The starting design was a 63-residue minibinder of three helices, modelled against an RpiR family transcriptional regulator from Thermoanaerobacterium sp. RBIITD.

Target: MTASEVAKDLNISQASISRFCTLLGYHGYSDFLRHLKEYVRQEITTPERLKYINNDEGIIDIINSEKTNADELKYIINQKSYKELVKKIINAKNLVLLSARMSATLLPYIFYILNKIRGGITCVTPGTSLWDSINLLNPKETQIITIIFPRYPNILINKLDELGKKGFSVAAITDRMFSPVINFANPIIIVPITNISIFDVYSTPMLFFNLLLRDVAKGIKEIDERFKEIDEYEQKNNIYFTED

Starting design: MTFMDVLKEIFRIIRRYDKIIYEEGYGEESERKRRELADEYYERLDLLRDPEIFAELDRVLNQ

Predicted complex (target, then binder):
């Protein structure tokens, strides 16, 4: 029973079957079927990372998985929820970037770019002073943007639940349709990641944020003047290497 | 119900979920529909616990 047979019965392309498996968080149809078996047996796949250490051909699979993930961005940028996220980032008085553990490693990249575009941005991770006091902010004036990928840190899930109950607007970027964040956030953007490597691969999320922030910048009033001022400061202060 | 029937139902659910996201987004207006489809998805996964259906899945994986 092949992806082709299922696609034919549903009157859709085989590429659509592969895309649906990616949205579910799997690396194609065969990977999806394997996980169905594991689900039934209630097996924890242990340790997937060790499996990929010893497989030299695994690098090509990782690269191909990321190509598939990057192709998903074509659909994401046309979604209503993507456009809504862009508007929320443009219009928020206070913008809070909230994450924990590995997914928080994306925050410095986003923060750097976003600070060139607008003010009023705060990065919050566990162990920062604002982590304990976010709920003292005004929910009506604060937009939370969270990034949450496997293995979905409980400290982040619990914080998001708390903030949702306090009336904060939470938008989320996560990896799959049935992520644990699905009931805490609006809008939600699904950006698939590759998890068949020793370490989860964030190249597609990084590209997504580059595109997202490009679209945000296009919506900022006087963005050209803002960039001109930044460029002039950098030139005057010899921020970048020049040959001559 | 065969393994193929279960598998087809799963992809019908996912296709419908994807269509809802495309048309309505992840907002409040679609939340109930998305929750219902998620519940249906896991109900279909539980059908795989039937020994005959699981045997078919296992055969497909071992070709």
């Amino acid at each position: 029973m092949t992806a082709s047979e299922v696609a034919k019965d549903l009157n859709i392309s085989q590429a659509s079957i592969s895309r649906f498996c990616t949205l579910l968080g799997y690396h194609g149809y065969s990977d999806f079927l394997r996980h169905l078996k594991e689900y039934v047996r209630q097996e924890i796949t242990t340790p997937e990372r060790l499996k990929y250490i010893n497989n030299d051909e695994g690098i090509i699979d990782i690269i191909n998985s990321e190509k598939t993930n990057a192709d998903e961005l074509k659909y994401i940028i046309n979604q209503k929820s993507y456009k809504e996220l862009v508007k929320k980032i443009i219009n928020a008085k206070n913008l809070v970037l909230l994450s924990a553990r590995m997914s928080a490693t994306l925050l410095p990249y986003i923060f750097y770019i976003l600070n060139k575009i607008r003010g009023g941005i705060t990065c919050v991770t566990p162990g920062t002073s604002l982590w304990d006091s976010i709920n003292l902010l005004n929910p009506k004036e604060t937009q939370i943007i969270t990034i949450i990928f496997p293995r979905y840190p409980n400290i982040l899930i619990n914080k998001l639940d708390e903030l949702g109950k306090k009336g904060f607007s939470v938008a989320a970027i996560t990896d799959r349709m049935f992520s644990p964040v699905i009931n805490f956030a609006n809008p939600i953007i699904i950006v698939p990641i590759t998890n068949i490597s020793i370490f989860d691969v964030y190249s597609t999320p990084m590209l997504f944020f580059n595109l997202l922030l490009r679209d945000v910048a296009k919506g900022i009033k006087e963005i050209d003047e803002r960039f001109k001022e930044i460029d002039e400061y950098e030139q005057k202060n010899n921020i970048y290497f020049t040959e001559d | 119900m065969t393994f193929m029937d279960v598998l087809k139902e799963i992809f019908r659910i996912i296709r419908r979920y994807d269509k809802i996201i495309y048309e309505e987004g992840y907002g409040e207006e679609s939340e109930r529909k998305r929750r219902e489809l998620a519940d249906e998805y896991y109900e279909r996964l539980d059908l795989l616990r039937d020994p005959e259906i699981f045997a078919e899945l296992d055969r497909v994986l071992n070709q």

Its first helix lay along a hydrophobic stretch of the target, with binder F11 nestled among target V6, L10, I17, F20, C21, Y29 and F32. The following loop reached target P187, while the other two helices covered target F178 and the helix from L33 to R41. All structures and outcomes here are computed predictions, untested by experiment.

With Y26Q/R49Y applied, predicted binding strengthened. Binder Y26 had leaned on target I182, P187, I188 and I190. Glutamine kept P187 and hydrogen-bonded to target S81, while its backbone bonded to E84 and N186. In helix 2, Y49 lost arginine's hydrogen bond to target V40 but lay against both V40 and Y39. Either change could have helped, and this became the working design.

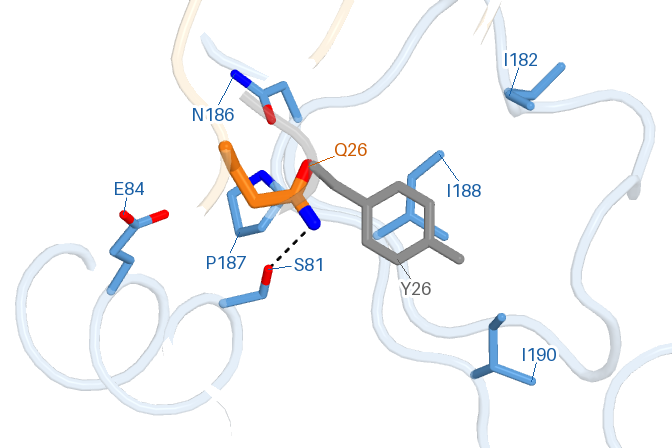
Y26Q near target S81, N186 and P187, with the old side chain gray, the new one orange and target residues blue. Each close-up shows one of several predicted models, with close polar atoms joined by dashes; the discussion ignores those that don't recur across predictions.

Y17K/E31N/L45F was likely very detrimental to binding, and no reliable pose emerged. Binder Y17 had covered target M177, F178 and I182, a greasy patch that probably suits lysine poorly. Binder L45 had touched target Y39, while E31 was peripheral.

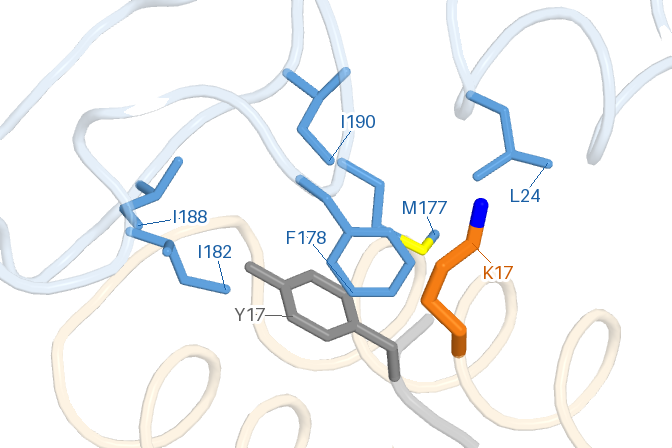
Y17K overlaid on the earlier pose, near target M177, F178 and I182.

The modelling suggested that Y22E/Y41F/L57F loosened binding greatly, leaving the pose uncertain. Binder Y22 had rested against target N78 and Q79, Y41 against L24 and F178, and L57 against L36 and K37. Losing a ring at 22 or crowding position 57 could have been responsible.

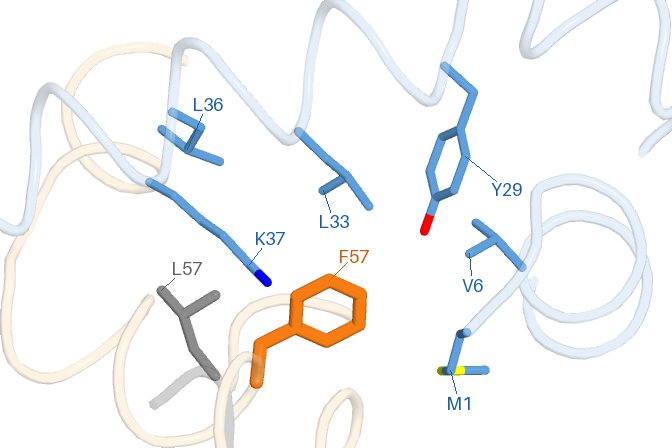
L57F near target L33, L36 and K37.

Q26G/A38L/V60A pushed predicted binding sharply downward. Binder L38 and A60 still touched target F178 and M1, respectively, but G26 held none of glutamine's contacts around target S81. Removing that side chain and making the loop floppier seemed the likeliest cause.

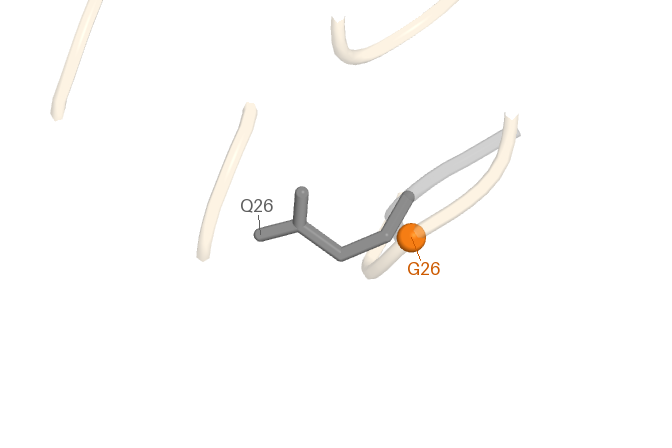
Q26G, with the old binder overlaid on the new pose and no target residue close enough to draw.

When I14V/R15Q/I21T went into helix 1, modelled binding strengthened. Binder V14 kept target F20, L24 and M177, and Q15 stayed on F20. T21 retained target Q79 and S81 and added a backbone hydrogen bond with K80. Smaller side chains may have let the helix settle better. All three mutations joined the working design.

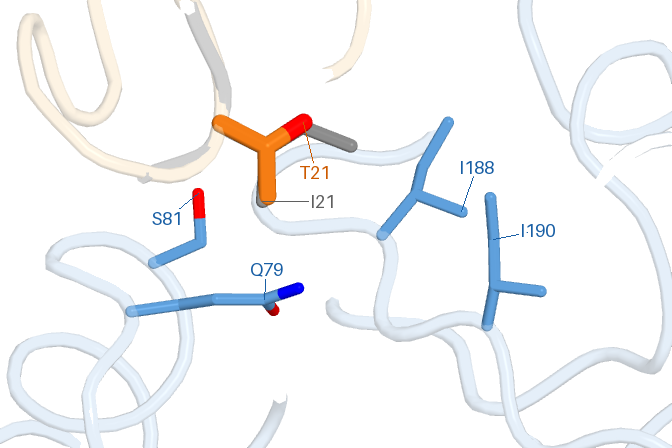
I21T near target Q79 and S81.

Y22E/A38Q was likely to harm binding badly. Binder E22 kept the backbone bond with target K80 but lost tyrosine's contacts with N78 and Q79, and T21 also let go of Q79. Q38 reached target I182 as well as F178, so the missing ring looked the stronger suspect.

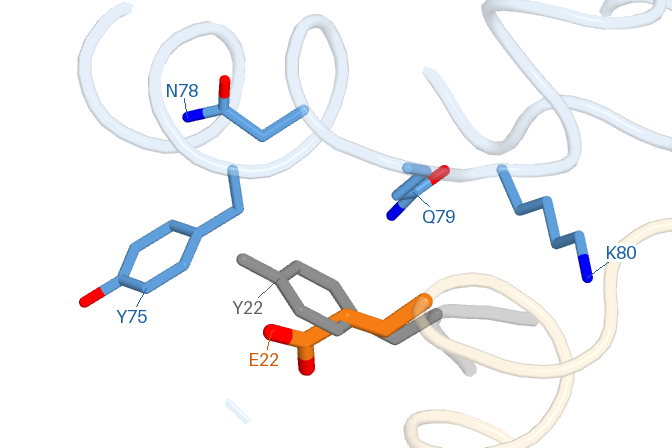
Y22E near target Y75, N78, Q79 and K80.

The prediction for F3E/D46E was much looser binding, with no dependable pose. Binder F3 had sat against target L33 and L36, where a carboxylate would probably be unwelcome. Binder D46 had only grazed target Y39.

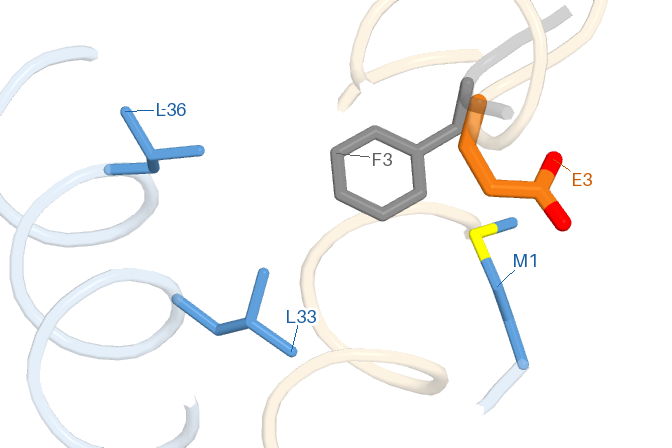
F3E overlaid on the earlier pose, near target M1, L33 and L36.

Y17K/L48H/L61A sent expected binding far down, and the pose became unclear. Besides again replacing the ring over target M177 and F178, it changed binder L48, which had met target L36 and V40, and shortened L61 beside target L33, R34 and K37. Each mutation plausibly cost hydrophobic contact.

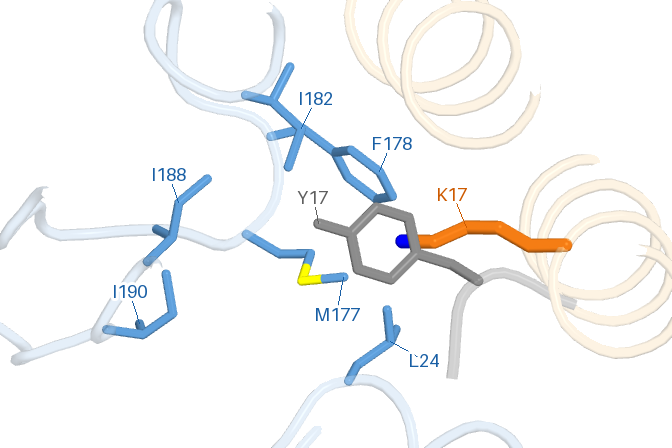
Y17K near target M177, F178 and I182.

With V14A/T21I/Q26Y, predicted binding weakened greatly. Binder A14 kept target F20 but lost L24 and M177, suggesting alanine was too short. Y26 reached target I188 but gave up its hydrogen bonds, and binder residues 21 and 22 both came away from the target's Q79 to S81 stretch.

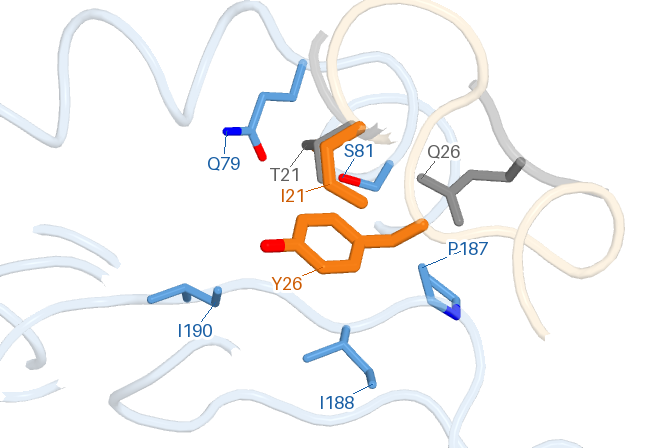
Q26Y and T21I near target Q79, S81 and P187, with the old binder overlaid on the new pose.

V14S/E24V/L61N was probably very damaging to binding, yielding no trustworthy pose. Binder E24 had only skimmed target K80. The other mutations put small polar groups where binder V14 had met target F20, L24 and M177 and L61 had met target L33, presumably a poor match for those oily side chains.

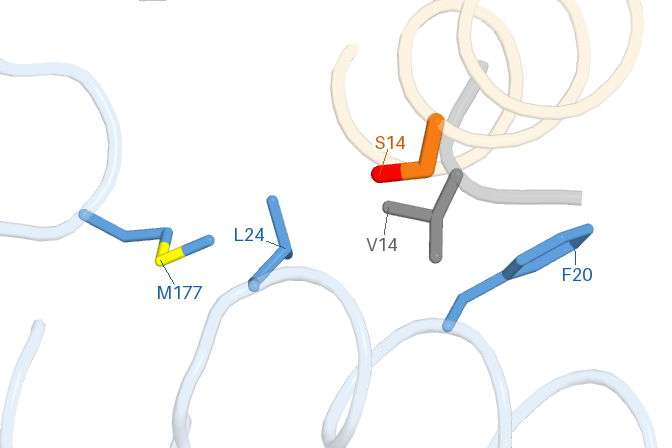
V14S near target F20, L24 and M177.

The modelled complex suggested that F3Y/M4F/E24D loosened binding considerably. Binder Y3 left target L33 and L36 to hydrogen-bond with M1, while F4 extended from target M1 to V6 and D9. D24 remained marginal. Added bulk may have shifted helix 1, since binder L7 lost target V6 and T21 lost Q79.

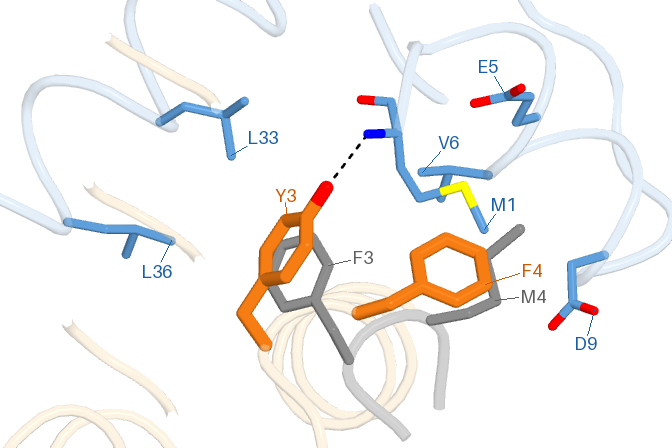
M4F and F3Y near target M1, V6, D9, L33 and L36.

I10D/Q15W drove predicted binding steeply downward, with no convincing placement. Binder I10 had touched target F32, and Q15 target F20. Aspartate may have been costly to bury against a ring, or tryptophan too large to fit.

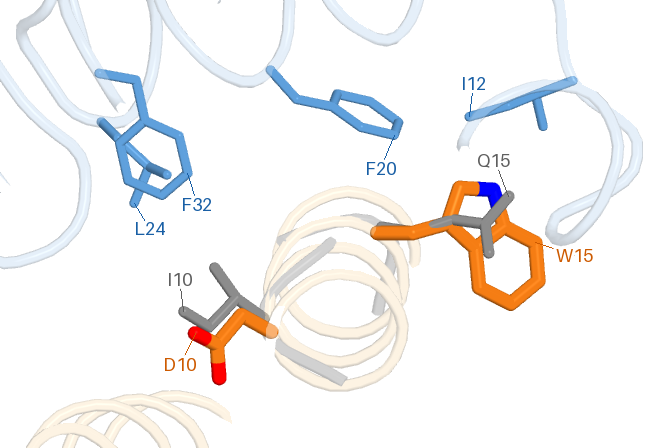
Q15W and I10D overlaid on the earlier pose, near target F20 and F32.

Under Y17F/E31Q/L48Q, computed binding weakened drastically and the pose was unresolved. Binder position 17 kept a ring but lost its hydroxyl, and E31 had touched target N186. Glutamine at 48 perhaps suited target L36 and V40 poorly, though nothing separated these effects.

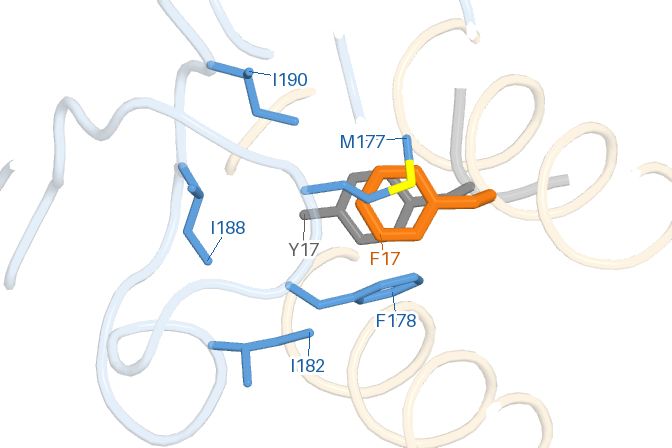
Y17F overlaid on the earlier pose, near target M177, F178 and I182.

F11K/D18L/R34K was likely highly unfavorable for binding, and no firm pose was found. It put a charge in place of binder F11, in the target's hydrophobic pocket, and removed D18's salt bridge with target R19. It also changed binder R34, which had hydrogen-bonded to target N186. The buried charge seemed the most serious problem.

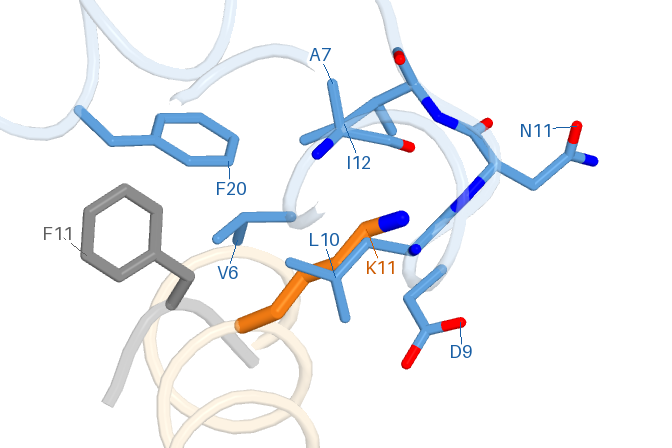
F11K overlaid on the earlier pose, near target V6, L10 and F20.

The model indicated that F3L/E31R/A38Q tightened binding. Binder L3 moved from target L33 and L36 to M1, and R31 only brushed target residues 182 to 186. Q38 added target I182 to F178, while Y17 regained a hydrogen bond to the M177 backbone. This became the working design. A38Q had also accompanied Y22E, so that earlier loss was more plausibly due to position 22.

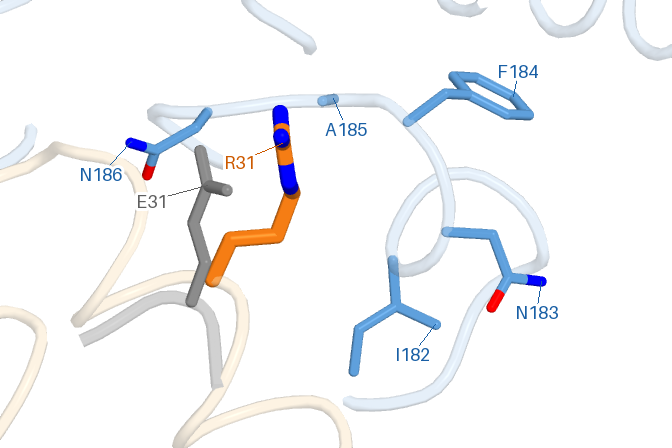
E31R near target I182, N183 and N186.

L7M/E24D/F54H pushed expected binding downward. Binder M7 added target M1 and L36 to leucine's contacts, and D24 stayed peripheral. H54, however, kept only target V40, losing K37 and R41. The smaller, more polar ring may have covered those long side chains less well.

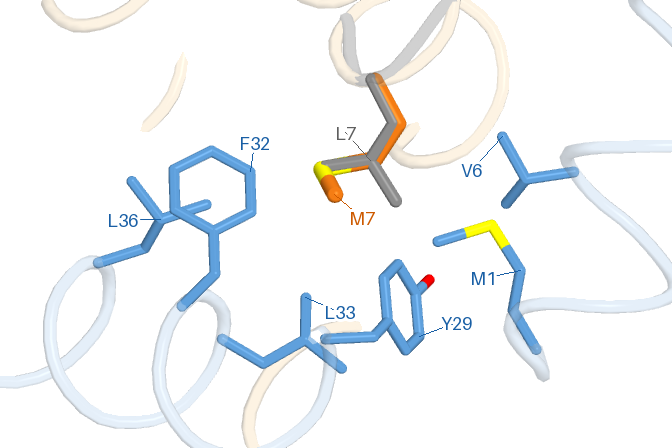
L7M near target Y29, F32, L33 and L36.

With Y17I/E56T applied, predicted binding weakened markedly. Binder I17 still touched target M177 and F178 but lost the hydrogen bond to M177's backbone. E56 had scarcely reached target M1, and T56 made no lasting contact. Hydrophobicity alone therefore seemed insufficient at 17.

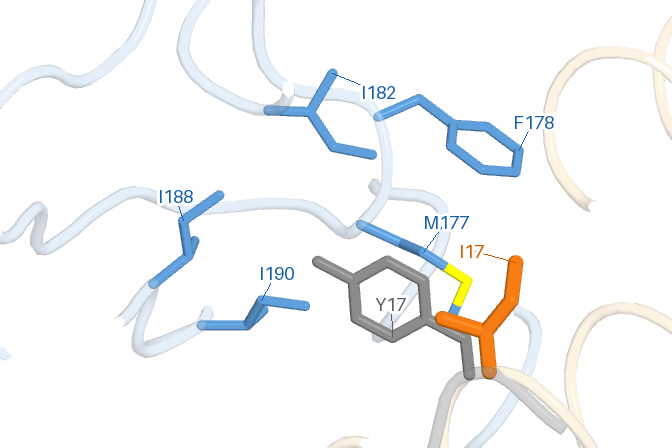
Y17I near target M177, F178 and I182.

D18E/Q26Y/Q38S was likely detrimental to binding. Binder E18 kept the salt bridge with target R19 but came near the like charge of target E72. Y26 lost target S81, and S38 lost I182. Any of these could have contributed.

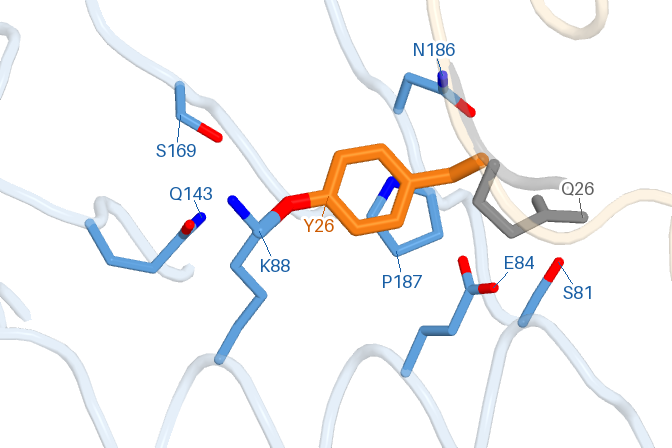
Q26Y near target S81, E84, N186 and P187.

The best design overall carried F3L/I14V/R15Q/I21T/Y26Q/E31R/A38Q/R49Y. It had a confidently modelled interface and was predicted to bind far better than the start.

Final design: MTLMDVLKEIFRIVQRYDKITYEEGQGEESRRKRRELQDEYYERLDLLYDPEIFAELDRVLNQ

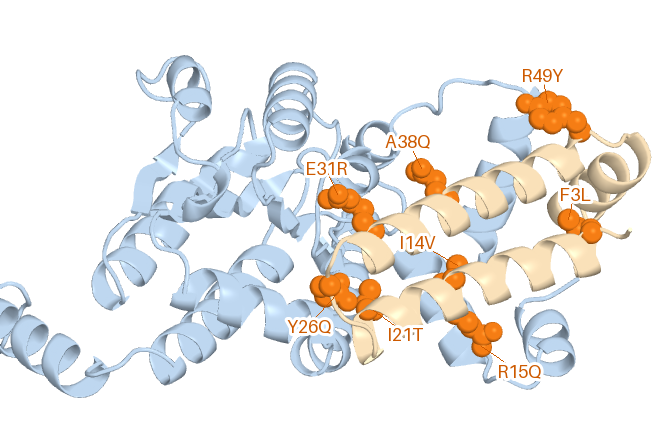
The final complex, with the target pale blue, the binder pale orange and side chains that differ from the start as orange spheres.

Because mutations always came in groups, the preferences of individual positions are inferred. The predictions favor a hydrophobic face on binder helix 1: phenylalanine at 11 in the pocket around target F20, Y29 and F32, supported by leucine at 7, isoleucine at 10 and valine at 14. They also favor keeping binder L48, F54, L57 and L61 along the target helix from L33 to R41, with tyrosine at 49 beside target Y39.

Around that core, the favored binder side chains are tyrosine at 17 over target M177 and F178, aspartate at 18 opposite R19, threonine at 21 and tyrosine at 22 beside Q79, glutamine at 26 near S81, and glutamine at 38 reaching I182. The predictions argue against charged or small polar groups on the hydrophobic face, against shrinking position 14 below valine, and against replacing either Y17 or Y22.